Mutating a minibinder against an Orbaceae lysozyme

The target is a lysozyme from Orbaceae: MIISNKGLNLIKKFESLRLKAYQSLSGNWEIGYRHTKNVTPNDMISELQADCFLIQDLYQIEQSINDSVCVDINQNQFDALCSLIMDIGIMVFNKSALLIKLNKADYLGASKEFKKFNKSENLVLAKLIRRRKMETELFCSDL

The starting binder is: SLSQLEQYEQPFKLFEAGIKEYEAWKKGEAKLKAPKEYDKLLSAIAKEWRKMRAIAKKAIKKLRAQQ

Predicted starting complex, target first:
């Protein structure tokens, strides 16, 4: 499965677009929608290139979901997971209670785990809470 | 369905456009003129996107074979 436009729009709502290279709070050079690989100071990209980097970076996340989730999930659940994993990282997701509950077909229990990821380097707490709520609502929209 | 095929075609079309933009820049035809010192960086990026385009094309072929 791959991300849909709903998932891309959710990510873009909470990830700021930067067309010029900038340093994150951790000191890493980033560009576009927080792309880091091969970014150097003074790099500049187009909006088209930012979208290419986003889809490239999402490929690893999509493969991780396809490899680790052992139950059927719908497109809205897949998209919500893409947004969460983009923010928390693949390693954190793979060790999560969310994944454990999901793989037991406990979809409701898994949905309640989103709000527990309340730490991010790039979002203030209020914006992070809103992101987790929107991811939860998307995950639950066709249940 | 048609919407599912369009969803799987979107990454392929995106990387194709990104590669085309790089090739136009190399030919001096791009609107944005990057310094020549960026060619090594941009060529490495285009190499990765050619790989991603190939992956996207294979995914489309699999989807069409299942329909």
């Amino acid at each position: 499965m791959i991300i849909s436009n709903k998932g891309l729009n959710l990510i873009k709502k909470f990830e700021s677009l930067r067309l010029k290279a900038y340093q994150s709070l951790s000191g890493n050079w980033e560009i576009g929608y927080r792309h880091t690989k091969n970014v150097t100071p003074n790099d500049m990209i187009s909006e088209l290139q930012a979208d290419c980097f986003l889809i490239q970076d999402l490929y690893q996340i999509e493969q991780s979901i396809n490899d680790s989730v052992c139950v059927d999930i719908n497109q809205n659940q897949f998209d919500a997971l893409c947004s969460l994993i983009m923010d928390i990282g693949i390693m954190v997701f793979n060790k999560s209670a969310l994944l454990i509950k999901l793989n037991k077909a406990d979809y409701l229990g898994a949905s309640k785990e989103f709000k527990k990821f309340n730490k991010s380097e790039n979002l203030v707490l209020a914006k992070l809470i809103r992101r987790r709520k929107m991811e939860t609502e998307l995950f639950c929209s066709d249940l | 369905s048609l919407s599912q095929l369009e969803q799987y075609e979107q990454p392929f079309k995106l990387f194709e456009a990104g590669i085309k933009e790089y090739e136009a820049w190399k030919k001096g035809e791009a609107k944005l003129k990057a310094p020549k010192e960026y060619d090594k960086l941009l060529s490495a990026i285009a190499k990765e996107w050619r790989k991603m385009r190939a992956i996207a094309k294979k995914a489309i072929k699999k989807l069409r074979a299942q329909q």

All structures and outcomes here are computed predictions rather than measurements, and real binding may differ.

Q: The first candidate changes P to R at position 11 and Y to S at position 38. In the binder's first helix, P11 rests on target I2 and I55; in its second, Y38 grazes target N42 and D43. How does binding compare with the start?

A: It is predicted to be tighter, so this becomes the parent sequence, the base for further mutations. R11 keeps proline's contacts and adds a salt bridge to target E62. Removing a proline may also steady the helix, but neither mutation is tested alone.

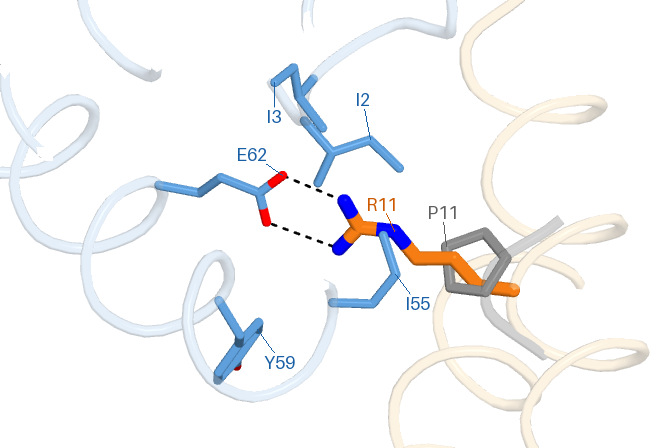
P to R at position 11, with the old side chain gray, the new one orange, and target I2, I55 and E62 blue. Here and below, any dashes link polar atoms that lie close in one sampled model; a bond that most other predictions lack is treated as absent in the text.

Q: Binder E21 hydrogen-bonds to target S46 and touches L48, while binder W49 covers target Q49, C52 and F53 and hydrogen-bonds to Q56. Is E to D at position 21, with W to K at position 49, an improvement or a regression?

A: A large predicted regression. D21 keeps only target L48, and K49 only target C52. Aspartate may be too short for the hydrogen bond, and lysine's charge may suit this largely nonpolar patch poorly.

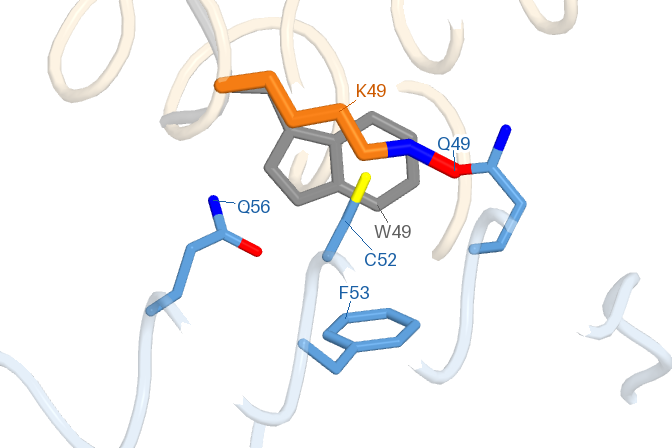
W to K at position 49, beside target Q49, C52, F53 and Q56.

Q: Binder L14 lies against target D51, C52 and I55, and binder E37 skims target T40, P41 and D43. Does L to M at position 14, with E to H at position 37, improve binding?

A: No, predicted binding stays about the same. M14 meets the same residues, suggesting that a flexible hydrophobic side chain can stand in for leucine. H37 remains peripheral.

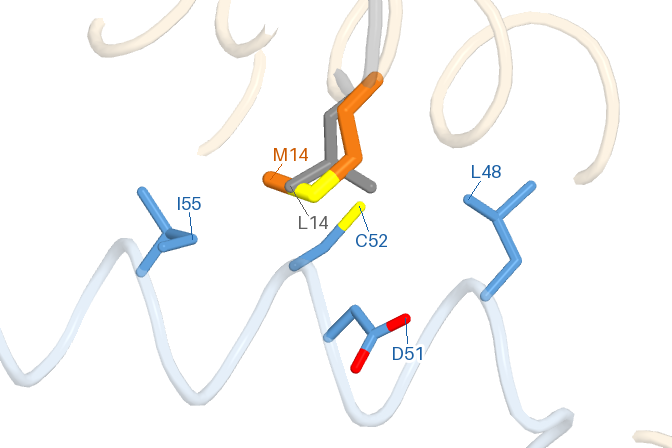
L to M at position 14, among target L48, D51, C52 and I55.

Q: Binder G18 grazes target L48 and C52, and K33, in the binder's loop, grazes target M44. True or false: G to V at position 18, with K to F at position 33, weakens binding.

A: False; modelled binding is roughly equal. V18 fits against target L48, Q49 and C52, and F33 against target M44, I45 and Q49. Binder E21 loses its hold on target S46 and L48, which may cancel the gains.

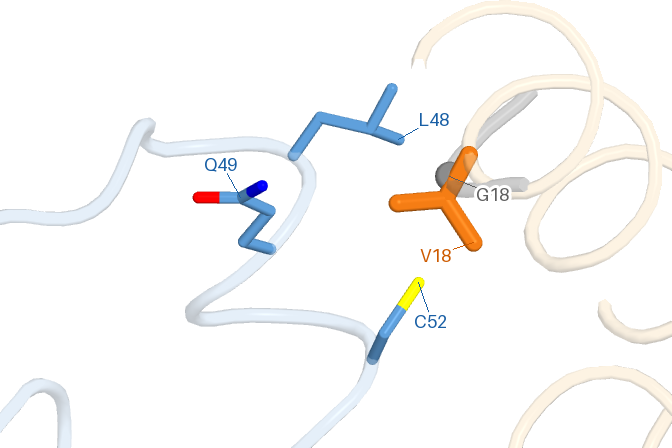
G to V at position 18, facing target L48, Q49 and C52.

Q: Binder W25 has no stable target contact, and binder A34 only brushes target M44. How does the candidate with W to D at position 25 and A to F at position 34 bind?

A: About as the parent sequence does, by prediction. D25 stays clear of the target, while F34 settles on target M44 and I45. Extra bulk on this target loop seems to add little.

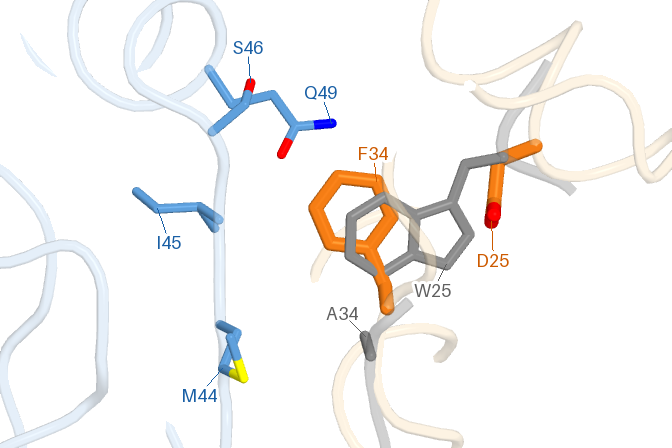
A to F at position 34 and W to D at position 25, with target M44, I45, S46 and Q49.

Q: Binder Q7 touches target I2 and S4, while binder R11 touches target I2 and I55 and pairs with E62. Is Q to L at position 7, with R to M at position 11, an improvement or a regression?

A: A predicted improvement, and both mutations join the parent sequence. L7 keeps glutamine's partners, whereas M11 only grazes target I2 and I55, so the salt bridge appears dispensable. Nonpolar side chains may better suit these isoleucines, and binder F15 gains contact with target Q56, but the credit cannot be divided.

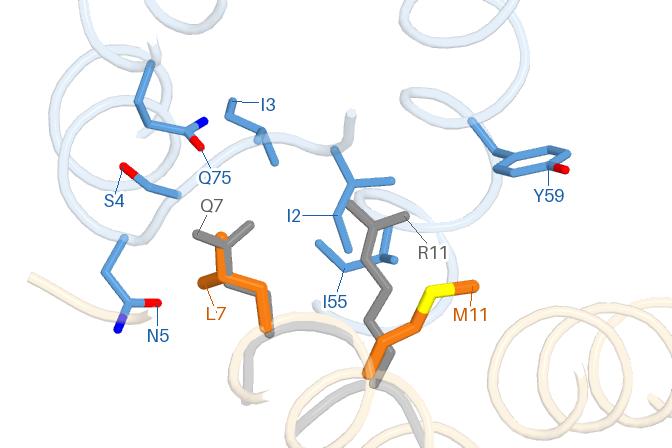
Q to L at position 7 and R to M at position 11, near target I2, S4 and I55.

Q: Binder Q4 touches target M1 and hydrogen-bonds to target Q75 and the I2 backbone. Binder F15 sits on target C52, I55 and Q56. Does Q to A at position 4, with F to V at position 15, improve binding?

A: No, it is predicted to bind far worse. A4 has no lasting contact, and V15 reaches only target I55. Both side chains are probably too short for the work of the originals, though either loss could dominate.

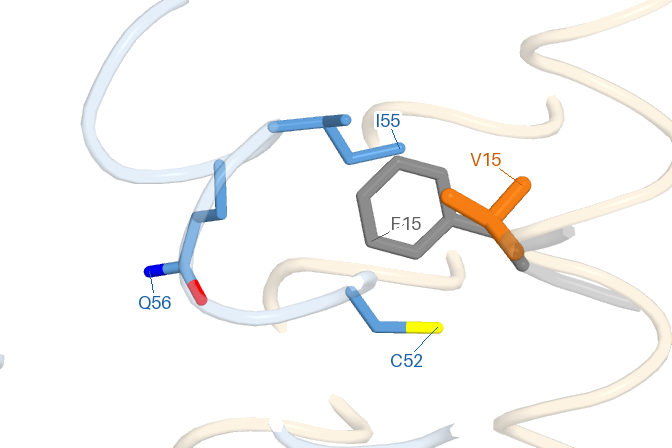
F to V at position 15, opposite target C52, I55 and Q56.

Q: Binder E37 skims target T40 and D43. Binder E48 forms a salt bridge with target K37 and hydrogen-bonds to Q56. True or false: E to S at position 37, with E to D at position 48, weakens binding.

A: False; the prediction is roughly level. S37 stays at the margin, and D48 preserves glutamate's interactions, so the shorter acid apparently suffices.

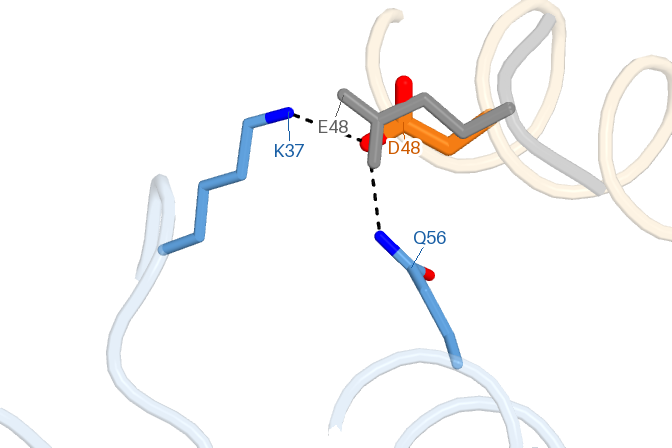
E to D at position 48, with target K37 and Q56.

Q: Binder E37 and S38 both lightly touch target D43, with E37 also near target T40. How does E to S at position 37, with S to T at position 38, affect binding?

A: Computed binding is essentially unchanged. S37 makes only glancing contacts, and T38 hydrogen-bonds to the backbone of target M44. Loss of the salt bridge between binder E48 and target K37 may offset that.

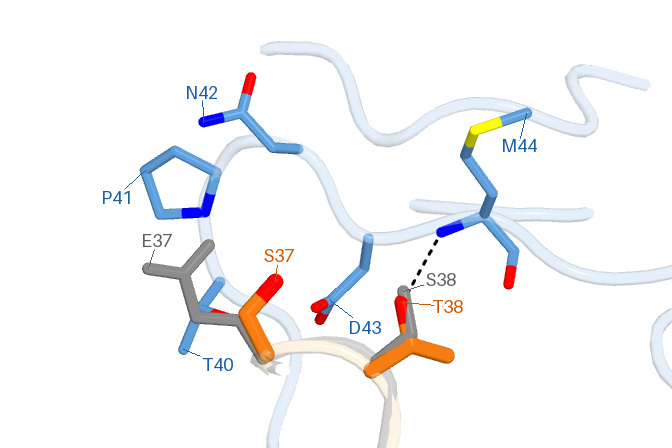
S to T at position 38 and E to S at position 37, along target T40 through M44.

Q: Binder L41 nestles among target I31, N38, D43 and F53, while binder E48 engages target K37 and Q56. Is L to M at position 41, with E to S at position 48, an improvement or a regression?

A: Neither; it is predicted to perform on par. M41 meets target V39, D43 and F53, and S48 keeps a hydrogen bond to target Q56. The lost salt bridge seems to matter little.

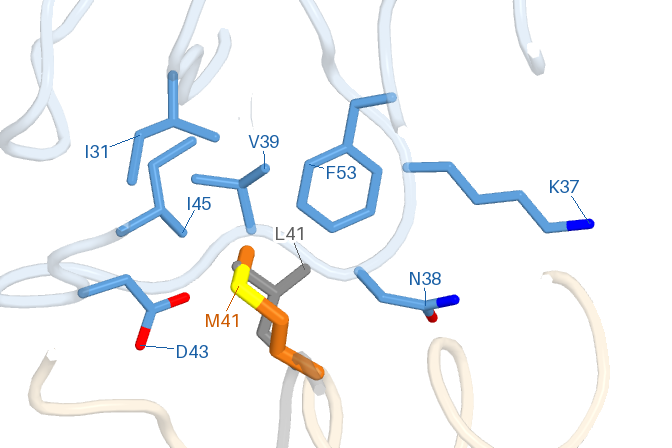
L to M at position 41, amid target I31, N38, V39, D43 and F53.

Q: Binder A34 brushes target M44, and binder W49 spans target Q49, C52, F53 and Q56. Does A to P at position 34, with W to A at position 49, improve binding?

A: No, expected binding stays about the same. P34 still brushes target M44, and A49 scarcely reaches target Q56. Binder I45 picks up target Q49, perhaps compensating. Losing tryptophan is therefore unlikely to explain the lysine candidate's drop by itself.

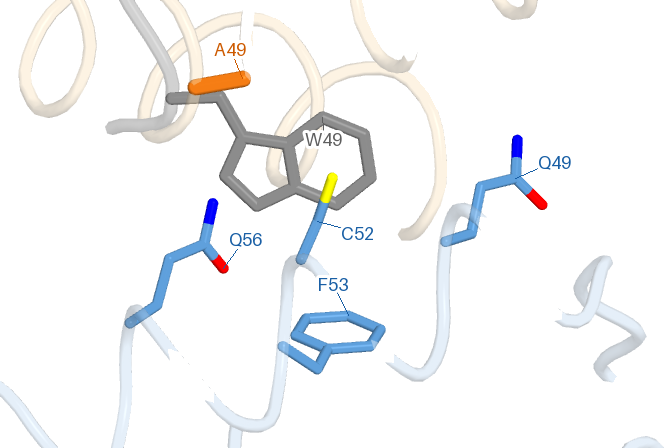
W to A at position 49, across from target Q49, C52, F53 and Q56.

Q: Binder G18 lies just within reach of target L48 and C52, as binder P35 does of target N42 and M44. True or false: G to L at position 18, with P to F at position 35, weakens binding.

A: True, predicted binding is far weaker. No reliable bound arrangement emerges, so the new contacts are unknown. Leucine may crowd a space that accepts valine, or the binder's loop may need proline's rigidity.

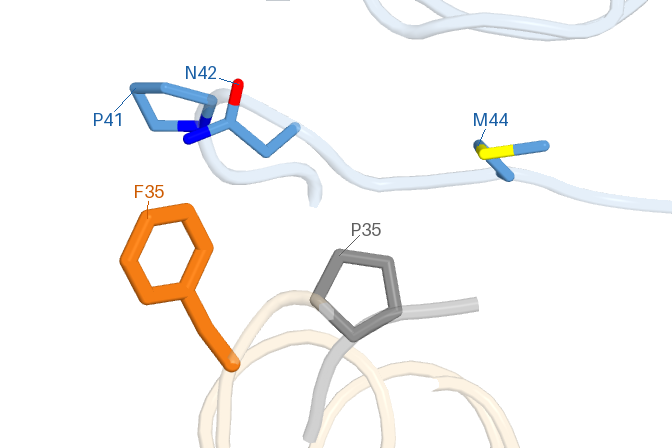
P to F at position 35, overlaid on the parent sequence's pose near target P41, N42 and M44.

Q: In the binder's loop, L32 leans on target M44 and I45, and binder S38 grazes target D43. How does the candidate with L to E at position 32 and S to T at position 38 bind?

A: It is expected to match the parent sequence. E32 lets go of the target, while T38 contacts target D43 and hydrogen-bonds to the M44 backbone, possibly an even trade.

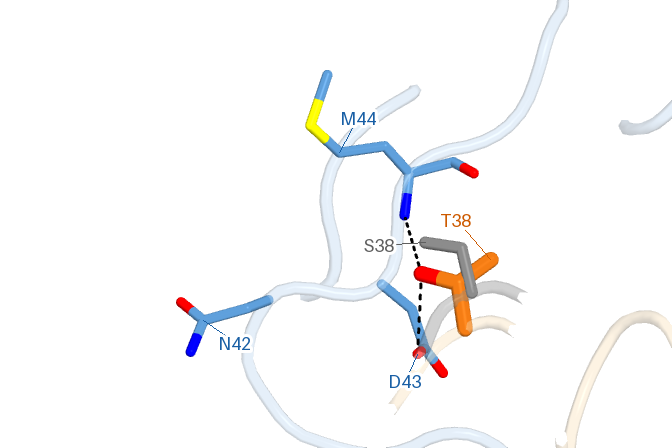
S to T at position 38, beside target N42, D43 and M44.

Q: Binder L41 contacts target I31, N38, D43 and F53, and binder I55 rests on target Y59. Is L to G at position 41, with I to E at position 55, an improvement or a regression?

A: Neither, according to the prediction. G41 retains only a faint touch on target N38. E55 stays against target Y59 and adds a hydrogen bond to it, and binder M11 also reaches that ring, which may make up the loss.

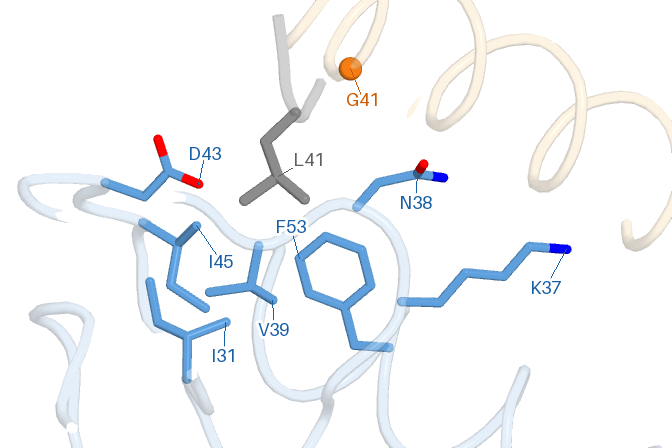
L to G at position 41, with target I31, N38, D43 and F53.

Q: Binder Q10 hydrogen-bonds to target N5, and binder S38 skims target D43. Does Q to S at position 10, with S to N at position 38, improve binding?

A: No, modelled binding stays about level. Neither new residue holds a steady contact, suggesting that these polar interactions contribute little.

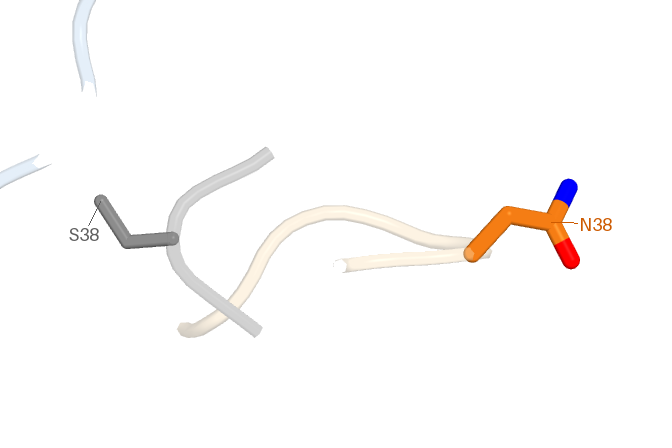
S to N at position 38, with the old binder overlaid on the new pose and no target residue close enough to draw.

Q: Binder E48 engages target K37 and Q56, and binder W49 covers target Q49, C52, F53 and Q56. True or false: E to W at position 48, with W to I at position 49, weakens binding.

A: False; computed binding is roughly equal. W48 spreads over target I55, Q56 and Y59, while I49 keeps only target C52. Binder F15 loses target C52 and Q56, so the packing seems mostly redistributed.

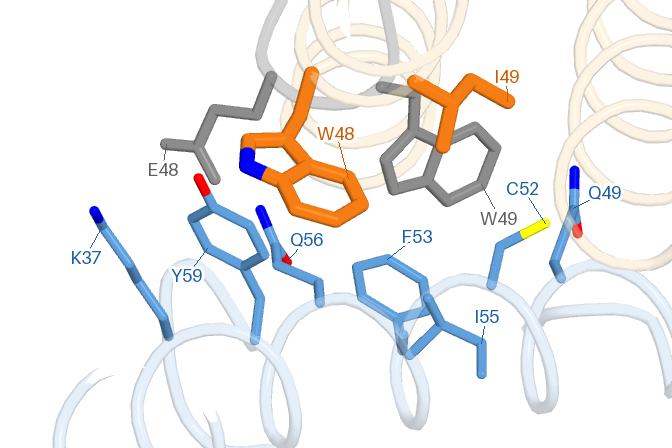
E to W at position 48 and W to I at position 49, with target C52, I55, Q56 and Y59.

Q: Binder I45 touches target F53, which binder W49 also covers, along with target Q49, C52 and Q56. How does I to M at position 45, with W to A at position 49, affect binding?

A: Binding is predicted to tighten, and both mutations enter the parent sequence. M45 extends across target Q49, C52 and F53, and its backbone hydrogen-bonds to target Q56, which A49 only grazes. Flexible methionine plausibly fills the space tryptophan vacates. The earlier level result with A49 points toward M45, though it may need that small neighbour.

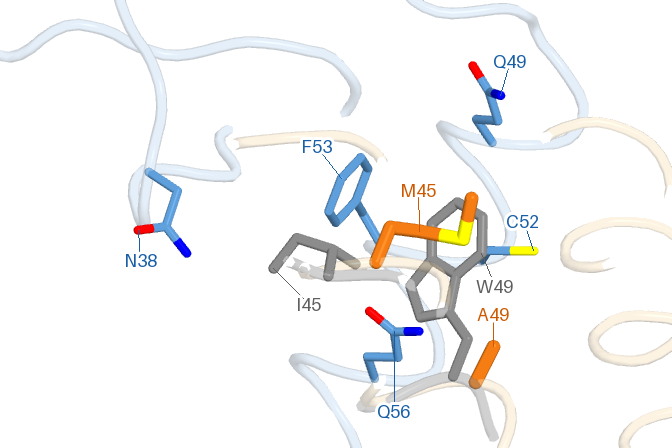
I to M at position 45 and W to A at position 49, facing target Q49, C52, F53 and Q56.

Q: Binder Y8 rests on target I2, and binder L14 on target D51, C52 and I55. Is Y to L at position 8, with L to F at position 14, an improvement or a regression?

A: A large predicted regression, with no dependable complex from which to read contacts. A rigid ring may not fit where leucine and methionine do, or target I2 may need tyrosine's broad face.

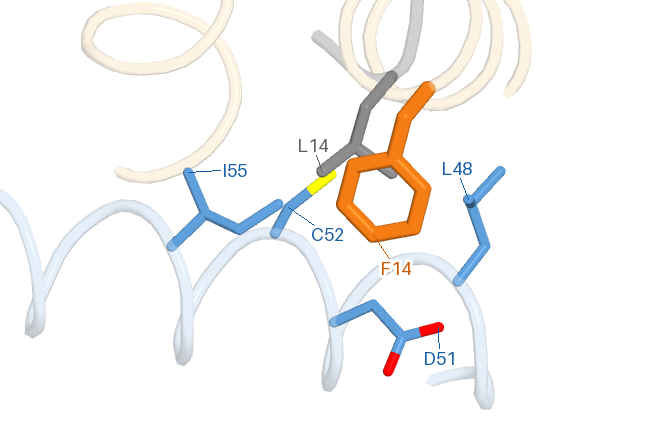
L to F at position 14, with target L48, D51, C52 and I55.

Q: Binder L41 now contacts target I31, N38, V39, D43 and F53, and binder A49 grazes target Q56. Does L to S at position 41, with A to Y at position 49, improve binding?

A: No, it is predicted to bind worse. S41 exchanges its packing for a hydrogen bond to target D43. Y49 covers target Q49, C52 and F53 and hydrogen-bonds to that glutamine. Since glycine at 41 is tolerated in another pairing, lost leucine contacts may not be the whole reason; tyrosine might compete with binder M45 for the same surface.

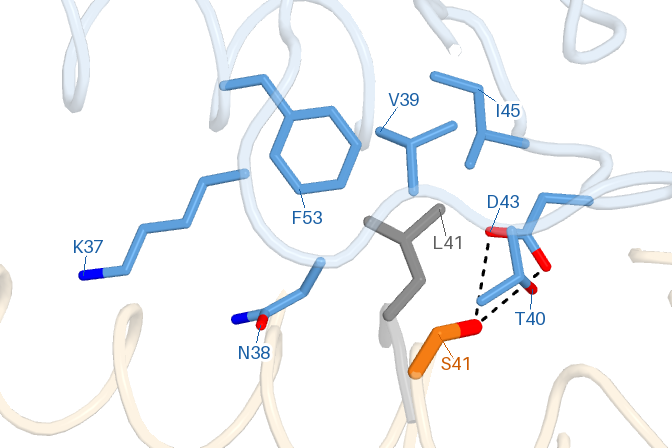
L to S at position 41, near target N38, V39, D43 and F53.

The best design, predicted to bind far better than the start, carries L7, M11, S38, M45 and A49: SLSQLELYEQMFKLFEAGIKEYEAWKKGEAKLKAPKESDKLLSAMAKEARKMRAIAKKAIKKLRAQQ

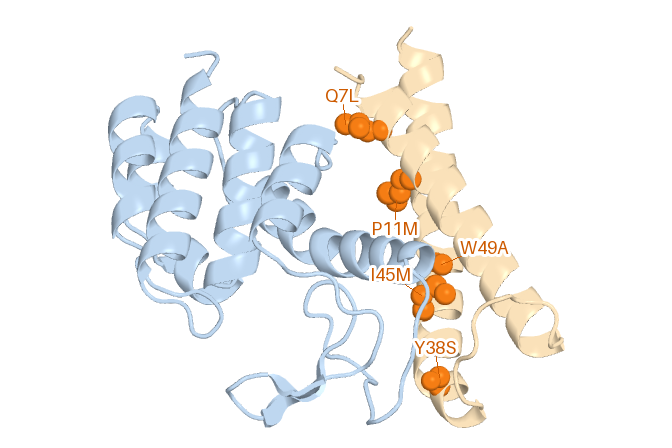
The whole final complex, with the target pale blue, the binder pale orange and side chains that differ from the start as orange spheres.

The predictions favor a binder that lays hydrophobic side chains over target C52, F53 and I55: leucine or methionine at position 14, phenylalanine at 15, and methionine at 45 beside a small residue at 49. Binder L41 extends this surface, though it can be replaced in some pairings. Around target I2 and I55, they favor nonpolar L7 and M11 alongside Y8. Binder Q4 and E21 supply flanking hydrogen bonds, while positions 10, 32 to 34, 37, 38 and 48 appear tolerant.

The changes to avoid are known only as pairs: shrinking positions 4 and 15, aspartate at 21 with lysine at 49, leucine at 18 with phenylalanine at 35, leucine at 8 with phenylalanine at 14, and, less severely, serine at 41 with tyrosine at 49. Added bulk often leaves predicted binding level, so fit against the target's central nonpolar patch seems to matter more than side-chain size.